# Minibinder variants against a bacterial XRE-family helix-turn-helix domain

Target sequence: MINTNYEYYEDYEITRSDRWSIADRIRQSRESKNLTKTEMADLLDMTSDNYTRIESGRQLCTTTNLIKICRILGVSADYLLFAGTEDGFVAEVRMLFKGRDEKELKKGINILKAYFGTESERNE

Starting binder sequence: MSKEEFEELRRAAEELARIAVEFGIDFETVYEILKSLVEAVFAGEDFEDEEEYEEALDAVLWHLLIVFLPAAREERRRLARRRRR

Predicted structure:
């Protein structure tokens, strides 16, 4: 672990609060895929106890495990780290549209246009 | 690692973000590039054992990912604005 006494790292540290947010998004993503904690731990080649510490926010995963988690759950690192910010909102929308066929994408876009009140020329 | 070396890595991560977006380089490749850059800086440093080395490497990589990801997001937004022309 980098010594946190170096002030030039301060803007780039993962805080305890960030760990909770990241862990919660990992949990939600795992549940959306209908994977158990045991299945997830097996896919990551770690013990269930170790995985539970990560998903509860008690331990930050390694960068190597972050990559594996993104691969397994089909989510971006940007979503896991930043979904609670304005930029993360864009990533969340991207995840909603992932894997949809063209017909579903068009429906989703039209719903968003209607909700946000785009130009009056639309023909819905 | 010195402050100057970290700042060089940070700038490299920002530039890599622009390159990765422009050329469609996947995240795993970006990670391996960043890892190689940190390992090059670490080549001139002494570590007690492999565990200390891996922990230090992981910590710096976390910092660089926090630099890289927002920069890549901003670059994607910038390019999306250009395509509307």
């Amino acid at each position: 672990m980098i010594n946190t006494n170096y002030e030039y790292y301060e803007d780039y540290e993962i805080t305890r609060s960030d760990r909770w947010s990241i862990a919660d998004r990992i949990r939600q993503s795992r549940e959306s895929k209908n994977l158990t904690k045991t299945e997830m731990a097996d896919l990551l080649d770690m013990t269930s106890d170790n995985y539970t510490r990560i998903e509860s926010g008690r331990q930050l995963c390694t960068t190597t495990n972050l990559i594996k988690i993104c691969r397994i759950l089909g989510v971006s690192a940007d979503y896991l780290l930043f979904a609670g910010t304005e930029d993360g909102f864009v990533a969340e929308v991207r995840m909603l549209f992932k894997g949809r066929d063209e017909k579903e994408l068009k429906k989703g876009i039209n719903i968003l246009k209607a909700y946000f009140g785009t130009e009056s020329e639309r023909n819905e | 690692m010195s402050k100057e070396e970290f700042e060089e890595l940070r700038r490299a991560a920002e530039e890599l973000a622009r390159i990765a977006v422009e050329f469609g380089i996947d995240f795993e490749t970006v990670y391996e590039i960043l890892k190689s850059l940190v390992e090059a800086v670490f080549a001139g440093e002494d570590f007690e054992d492999e565990e200390e080395y891996e922990e230090a490497l992981d910590a710096v990589l976390w910092h660089l990912l926090i630099v890289f990801l927002p920069a890549a997001r901003e670059e994607r937004r910038r390019l999306a604005r250009r395509r509307r022309r």

The target is the XRE-family helix-turn-helix domain of a bacterial DNA-binding transcriptional regulator. The site combines a helical surface, including target T63, I67, A77, D78 and F82, with loops carrying Y9, Y12, I14 and D87.

The binder has 85 residues. Its helix 1 lies against the target's N-terminal tyrosines, and helix 2 meets target T63, T64 and I67. Helix 3 runs across the site, setting W62 among target I14, L60, C61, T63, L66 and L81.

All structures here are computed, and so is every verdict on whether binding rises, falls or holds. Substitutions are always in the binder, and each variant is built on the current lead, initially the starting design.

## 1. R77K

R77K is predicted to leave binding about the same. On helix 3, the arginine forms a salt bridge with target D87, and the lysine pairs with both E86 and D87. Either positive side chain seems to suit this acidic loop, and the added partner brings no clear gain. The starting design remains the lead.

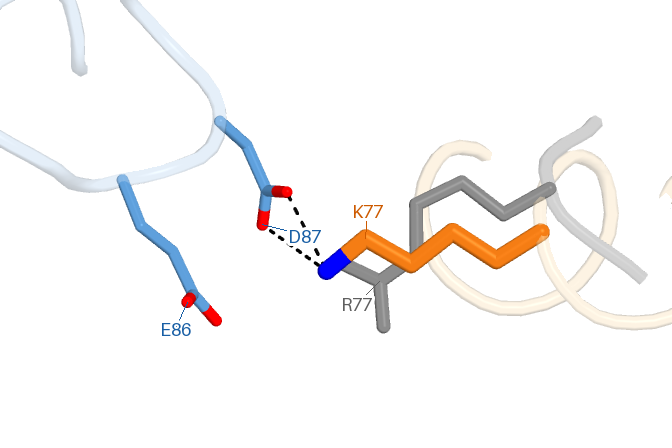
R77K beside target E86 and D87, with the old side chain in gray, the new one in orange and target residues in blue. Dashes in these pictures mark polar contacts in a single prediction; the text goes by what most predictions agree on, which may be fewer bonds.

## 2. H63Q

Predicted binding is essentially unchanged by H63Q. Like the histidine, the glutamine on helix 3 rests against target Y9 and Y12, and it adds a hydrogen bond to the backbone of target Y6. Elsewhere, binder R73 gains contact with target D78, while binder F6 loses target Y8. These changes may offset one another, and the substitution is not kept.

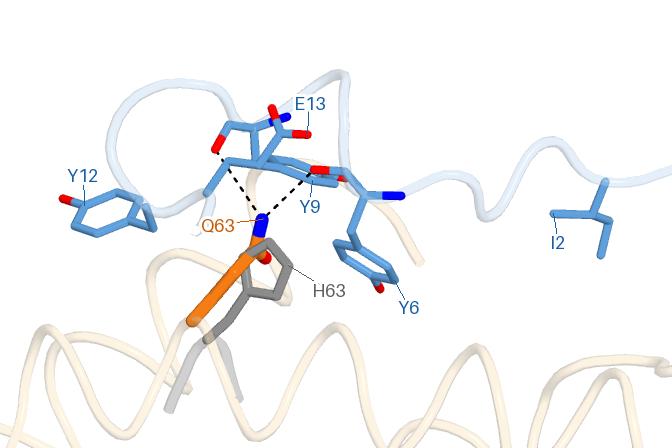
H63Q with target Y6, Y9 and Y12.

## 3. D58S

D58S is predicted to impair binding severely. The aspartate on helix 3 touches target T62 and hydrogen-bonds to both the backbone and side chain of target T63. With serine, the complex cannot be modelled reliably. A shorter, uncharged side chain probably cannot reproduce that arrangement, so D58 stays.

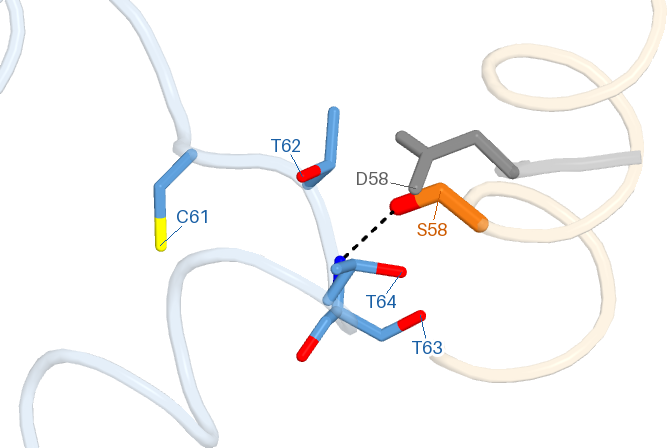
D58S with target C61, T62, T63 and T64.

## 4. Y31H

With Y31H, predicted binding holds roughly steady. The tyrosine on helix 2 hydrogen-bonds to target T63 and T64 and lies against T63 and I67. Histidine loses the bond to T64 but keeps the rest, which suggests that a smaller polar ring can do most of the job. The lead retains tyrosine.

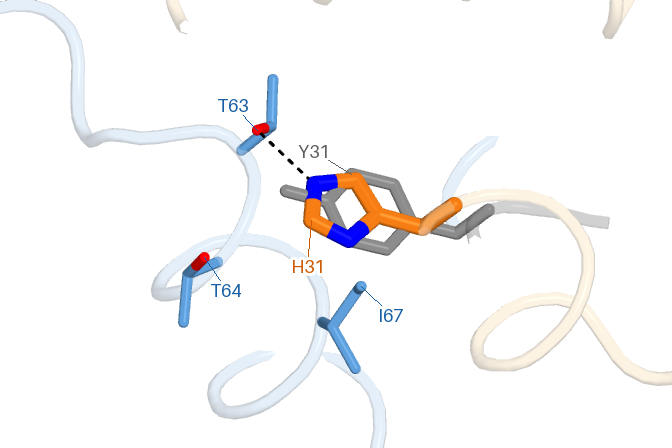
Y31H with target T63, T64 and I67.

## 5. F27E

F27E is predicted to improve binding. The phenylalanine on helix 2 leans on target I67 and A77. Glutamate gives up I67, stays against A77 and gains a hydrogen bond to its backbone. Target A77 sits at the start of a helix, where exposed backbone NH groups welcome a carboxylate, and this may explain the gain.

Binder Y31 also picks up contact with target T64, while binder K3 and R10 lose target Y8 and Y12, respectively. This variant becomes the current lead.

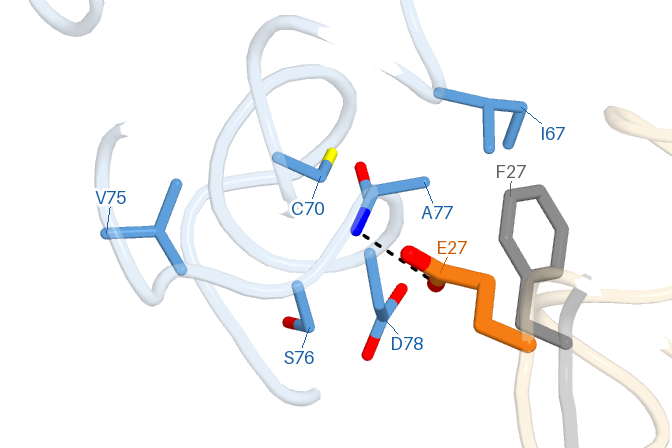
F27E with target I67, S76, A77 and D78.

## 6. R73K

A large loss of binding is predicted for R73K. In the current lead, this helix 3 arginine lies against target D78 and forms a salt bridge with it. The lysine variant yields no trustworthy placement on the target. Since the charge is preserved, arginine's reach or its broad hydrogen-bonding group probably matters here, unlike at binder position 77. R73 is retained.

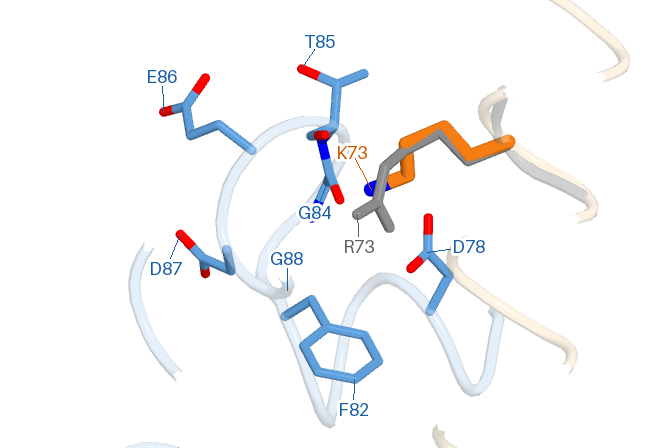
R73K with target D78, F82 and D87, the two designs superimposed.

## 7. L65G

L65G is predicted to impair binding sharply. The leucine on helix 3 contacts target T63, whereas the glycine variant has no dependable bound structure. That modest contact may not be the whole explanation: glycine also tends to destabilize helices, and this helix carries much of the interface. The lead is unchanged.

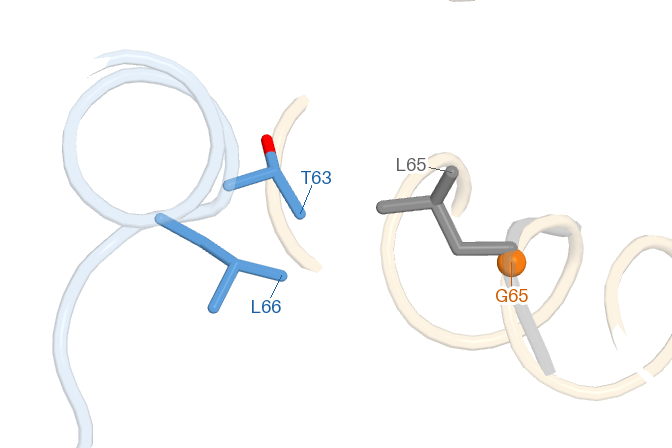
L65G with target T63 and L66, shown in an overlay of the two designs.

## 8. L69R

Predicted binding falls steeply with L69R. The leucine on helix 3 nestles against target A77, D78 and F82, and with arginine the binder's position becomes uncertain. Although D78 offers a negative charge, the spot probably needs a nonpolar side chain that fits between the alanine and the aromatic ring. The substitution is dropped.

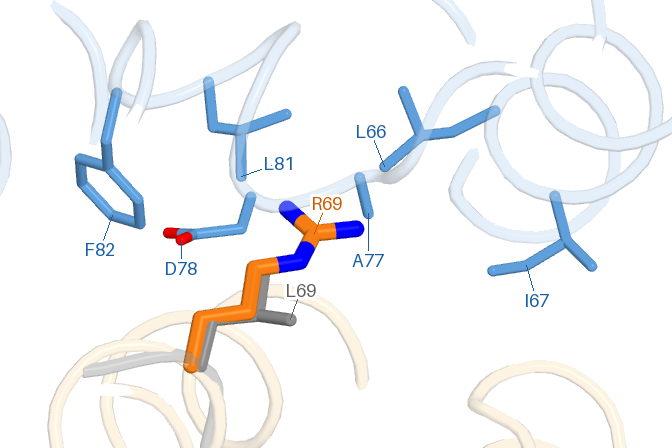
L69R with target A77, D78, L81 and F82, the two designs overlaid.

## 9. P70L

P70L is predicted to improve binding. Proline and leucine both contact target F82, and binder L65 loses its contact with target T63, so the contacts alone do not explain the gain. Leucine may present more nonpolar surface to the ring, and removing a proline may let helix 3 form more regularly. The current lead now carries F27E/P70L.

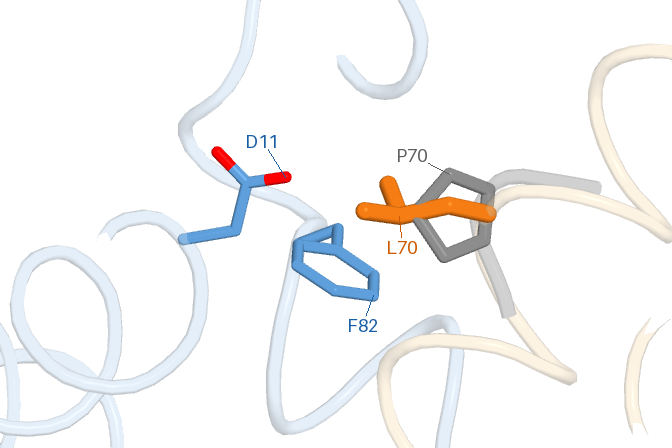
P70L with target D11 and F82, the two binders superimposed.

## 10. E27R

E27R is predicted to impair binding greatly. In the lead, the glutamate sits against target S76 and A77 and hydrogen-bonds to the A77 backbone. No convincing complex emerges with arginine. Its long, positive side chain cannot accept a hydrogen bond from a backbone NH and is probably ill suited to the start of this target helix. E27 stays.

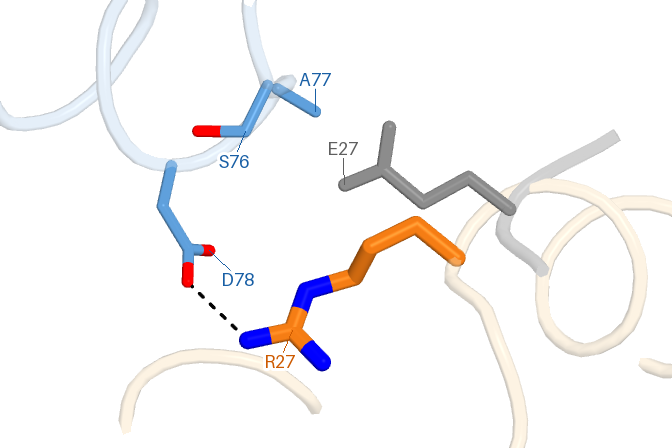
E27R with target S76, A77 and D78.

## 11. F6M/S36A/H63Q

Together, F6M/S36A/H63Q are predicted to improve binding. On helix 1, F6 no longer has a steady target contact in the lead, while methionine reaches target Y9. Position 36 on helix 2 makes no lasting contact as either serine or alanine. At binder position 63, histidine touches target Y9 and hydrogen-bonds to its backbone, and glutamine moves both interactions to target Y12.

The binder shifts on the target, with its R10 gaining a salt bridge to target D11 and its E27 touching target I67. A better fit along the N-terminal loop is plausible, but no single substitution can be credited, and H63Q alone was neutral in an earlier background. All three pass into the current lead.

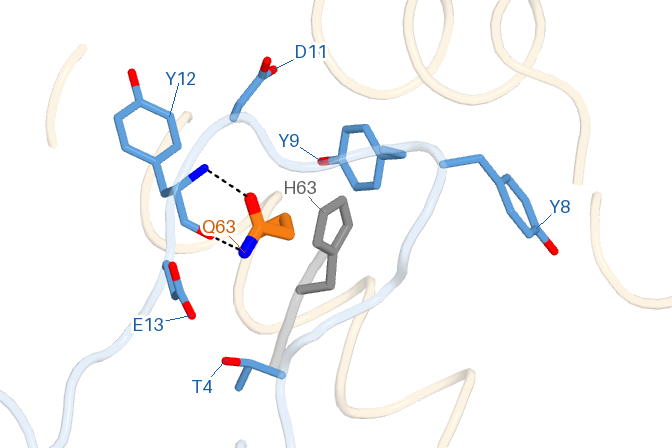
H63Q with target Y9, D11 and Y12.

## 12. A59F

A59F is predicted to impair binding. The alanine on helix 3 only grazes target N3, and the phenylalanine only brushes target Y12. The binder shifts, and its R10 loses close contact with target D11. The ring may disturb the fit along the loop without finding a pocket of its own. Alanine is kept.

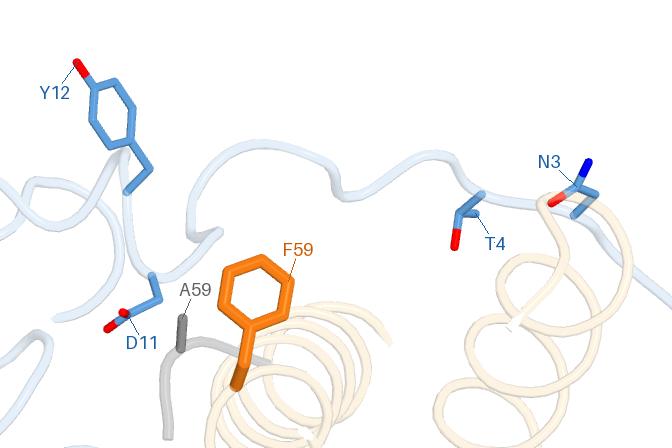
A59F with target N3, D11 and Y12.

## 13. Y31K/D58N/I66L

The combination Y31K/D58N/I66L is predicted to impair binding heavily. In the lead, binder Y31 hydrogen-bonds to target T63 and T64 and touches I67, binder D58 bonds to target T63, and binder I66 on helix 3 rests on target Y12 and I14. The variant cannot be placed with confidence.

Losing the charge at position 58 would fit the D58S result, but the loss of the ring at 31 or the altered branching at 66 could also be responsible. None of the three is carried forward.

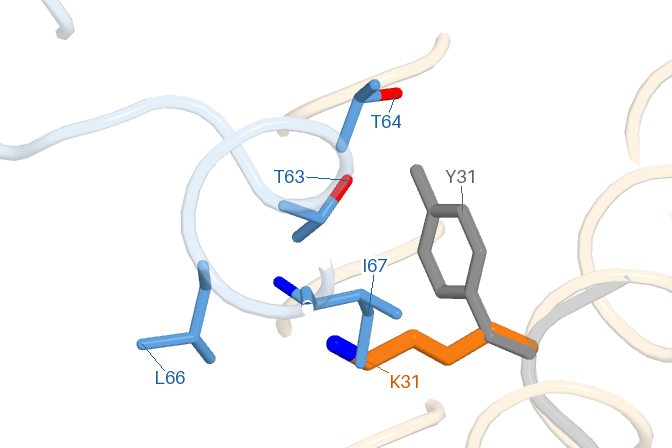
Y31K with target T63, T64 and I67, in an overlay of the two designs.

## 14. L69A

For L69A, the prediction is much weaker binding. Leucine spans target A77, D78 and F82, but alanine reaches only F82. Binder L65 regains target T63, while binder E27 loses target I67. The small side chain probably leaves this patch underfilled, and the lead keeps L69.

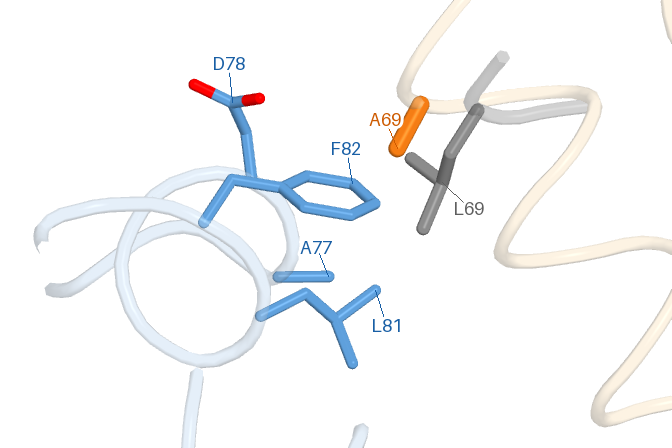
L69A with target A77, D78, L81 and F82.

## 15. L65Q

L65Q is predicted to impair binding substantially. By now the leucine makes only a glancing contact with target L66. With glutamine, the binder adopts a different orientation, in which the new side chain meets target L96, outside the original site. Taken with L65G, this suggests that leucine supports the binder's own structure or its seating on the target, a role its sparse contacts do not reveal. The lead stands.

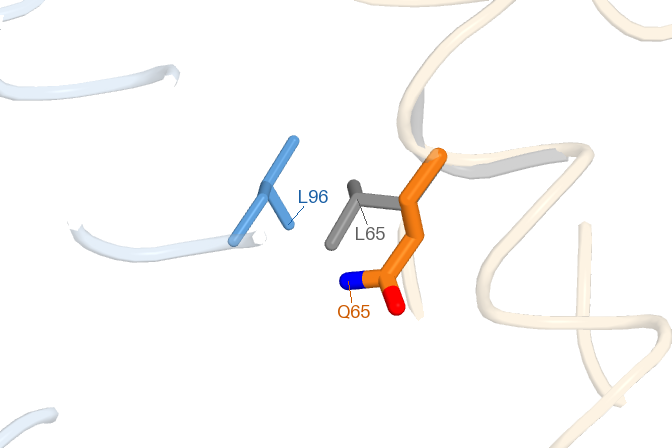
L65Q with target L96, the two binders overlaid.

## 16. E27W

Binding is predicted to drop markedly with E27W. Glutamate contacts target I67, S76 and A77. Tryptophan keeps I67 and A77 and reaches C70, but loses S76 and the hydrogen bond to the A77 backbone. Binder Y31 also loses its hydrogen bonds and contact with target T64. The bulky ring seems to cost polar interactions at both positions, so glutamate remains.

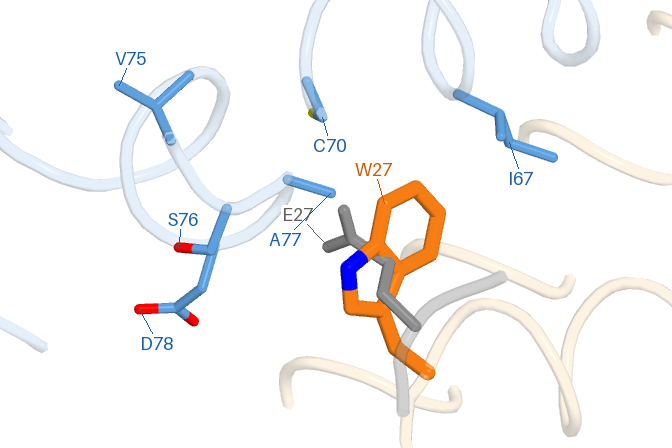
E27W with target I67, C70, S76 and A77.

## 17. L69M

L69M is predicted to impair binding strongly. Methionine touches the same target residues as leucine: A77, D78 and F82. Elsewhere, binder E27 loses target I67, and binder Q63 loses its hydrogen bond to the backbone of target Y12. The local contacts do not account for so large an effect. Since arginine and alanine also fare poorly, leucine's branched shape may be what seats the helix. L69 is kept.

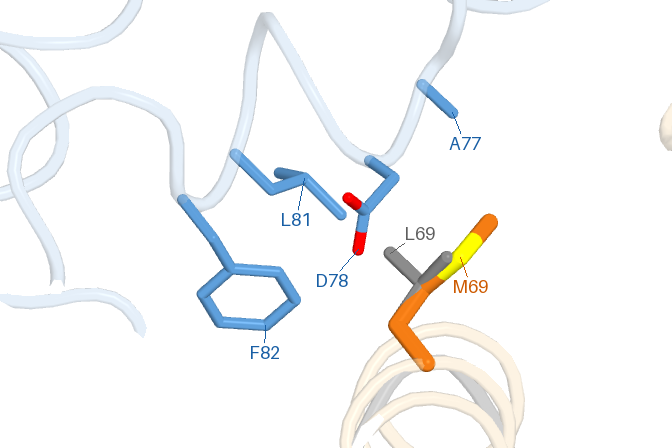
L69M with target A77, D78, L81 and F82, the two binders superimposed.

## The final design

The best design is variant 11, which carries F6M/F27E/S36A/H63Q/P70L relative to the start. It is predicted to bind far better than the starting design, and its interface is modelled with confidence.

Final binder sequence: MSKEEMEELRRAAEELARIAVEFGIDEETVYEILKALVEAVFAGEDFEDEEEYEEALDAVLWQLLIVFLLAAREERRRLARRRRR

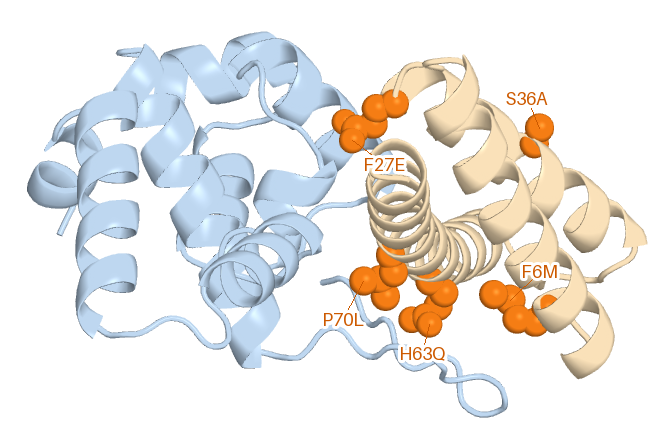
The whole final complex, with the target in pale blue, the binder in pale orange and side chains that differ from the start as orange spheres.

## What this target wants from a binder

The predictions favor a nonpolar face on helix 3, held by well-placed polar groups. Binder W62 occupies the patch around target I14, L66 and L81, with binder I66 and V67 against target Y12, although none of these is tested alone. Near target F82, leucine is preferred at both binder positions 69 and 70. Binder L65 is worth keeping despite its limited contact.

The favored polar groups are binder E27 at the backbone of target A77, D58 at target T63, and R73 at target D78 and D87. A polar ring, tyrosine or histidine, suits binder position 31 beside target T63 and I67, and position 77 accepts either arginine or lysine. Binder M6, A36 and Q63 are supported only as a set.

The predictions argue against arginine or tryptophan at binder position 27, serine at 58, a bulky ring at 59, and glycine or glutamine at 65. Even conservative substitutions can be costly where the fit appears specific, as with methionine for L69 or lysine for R73.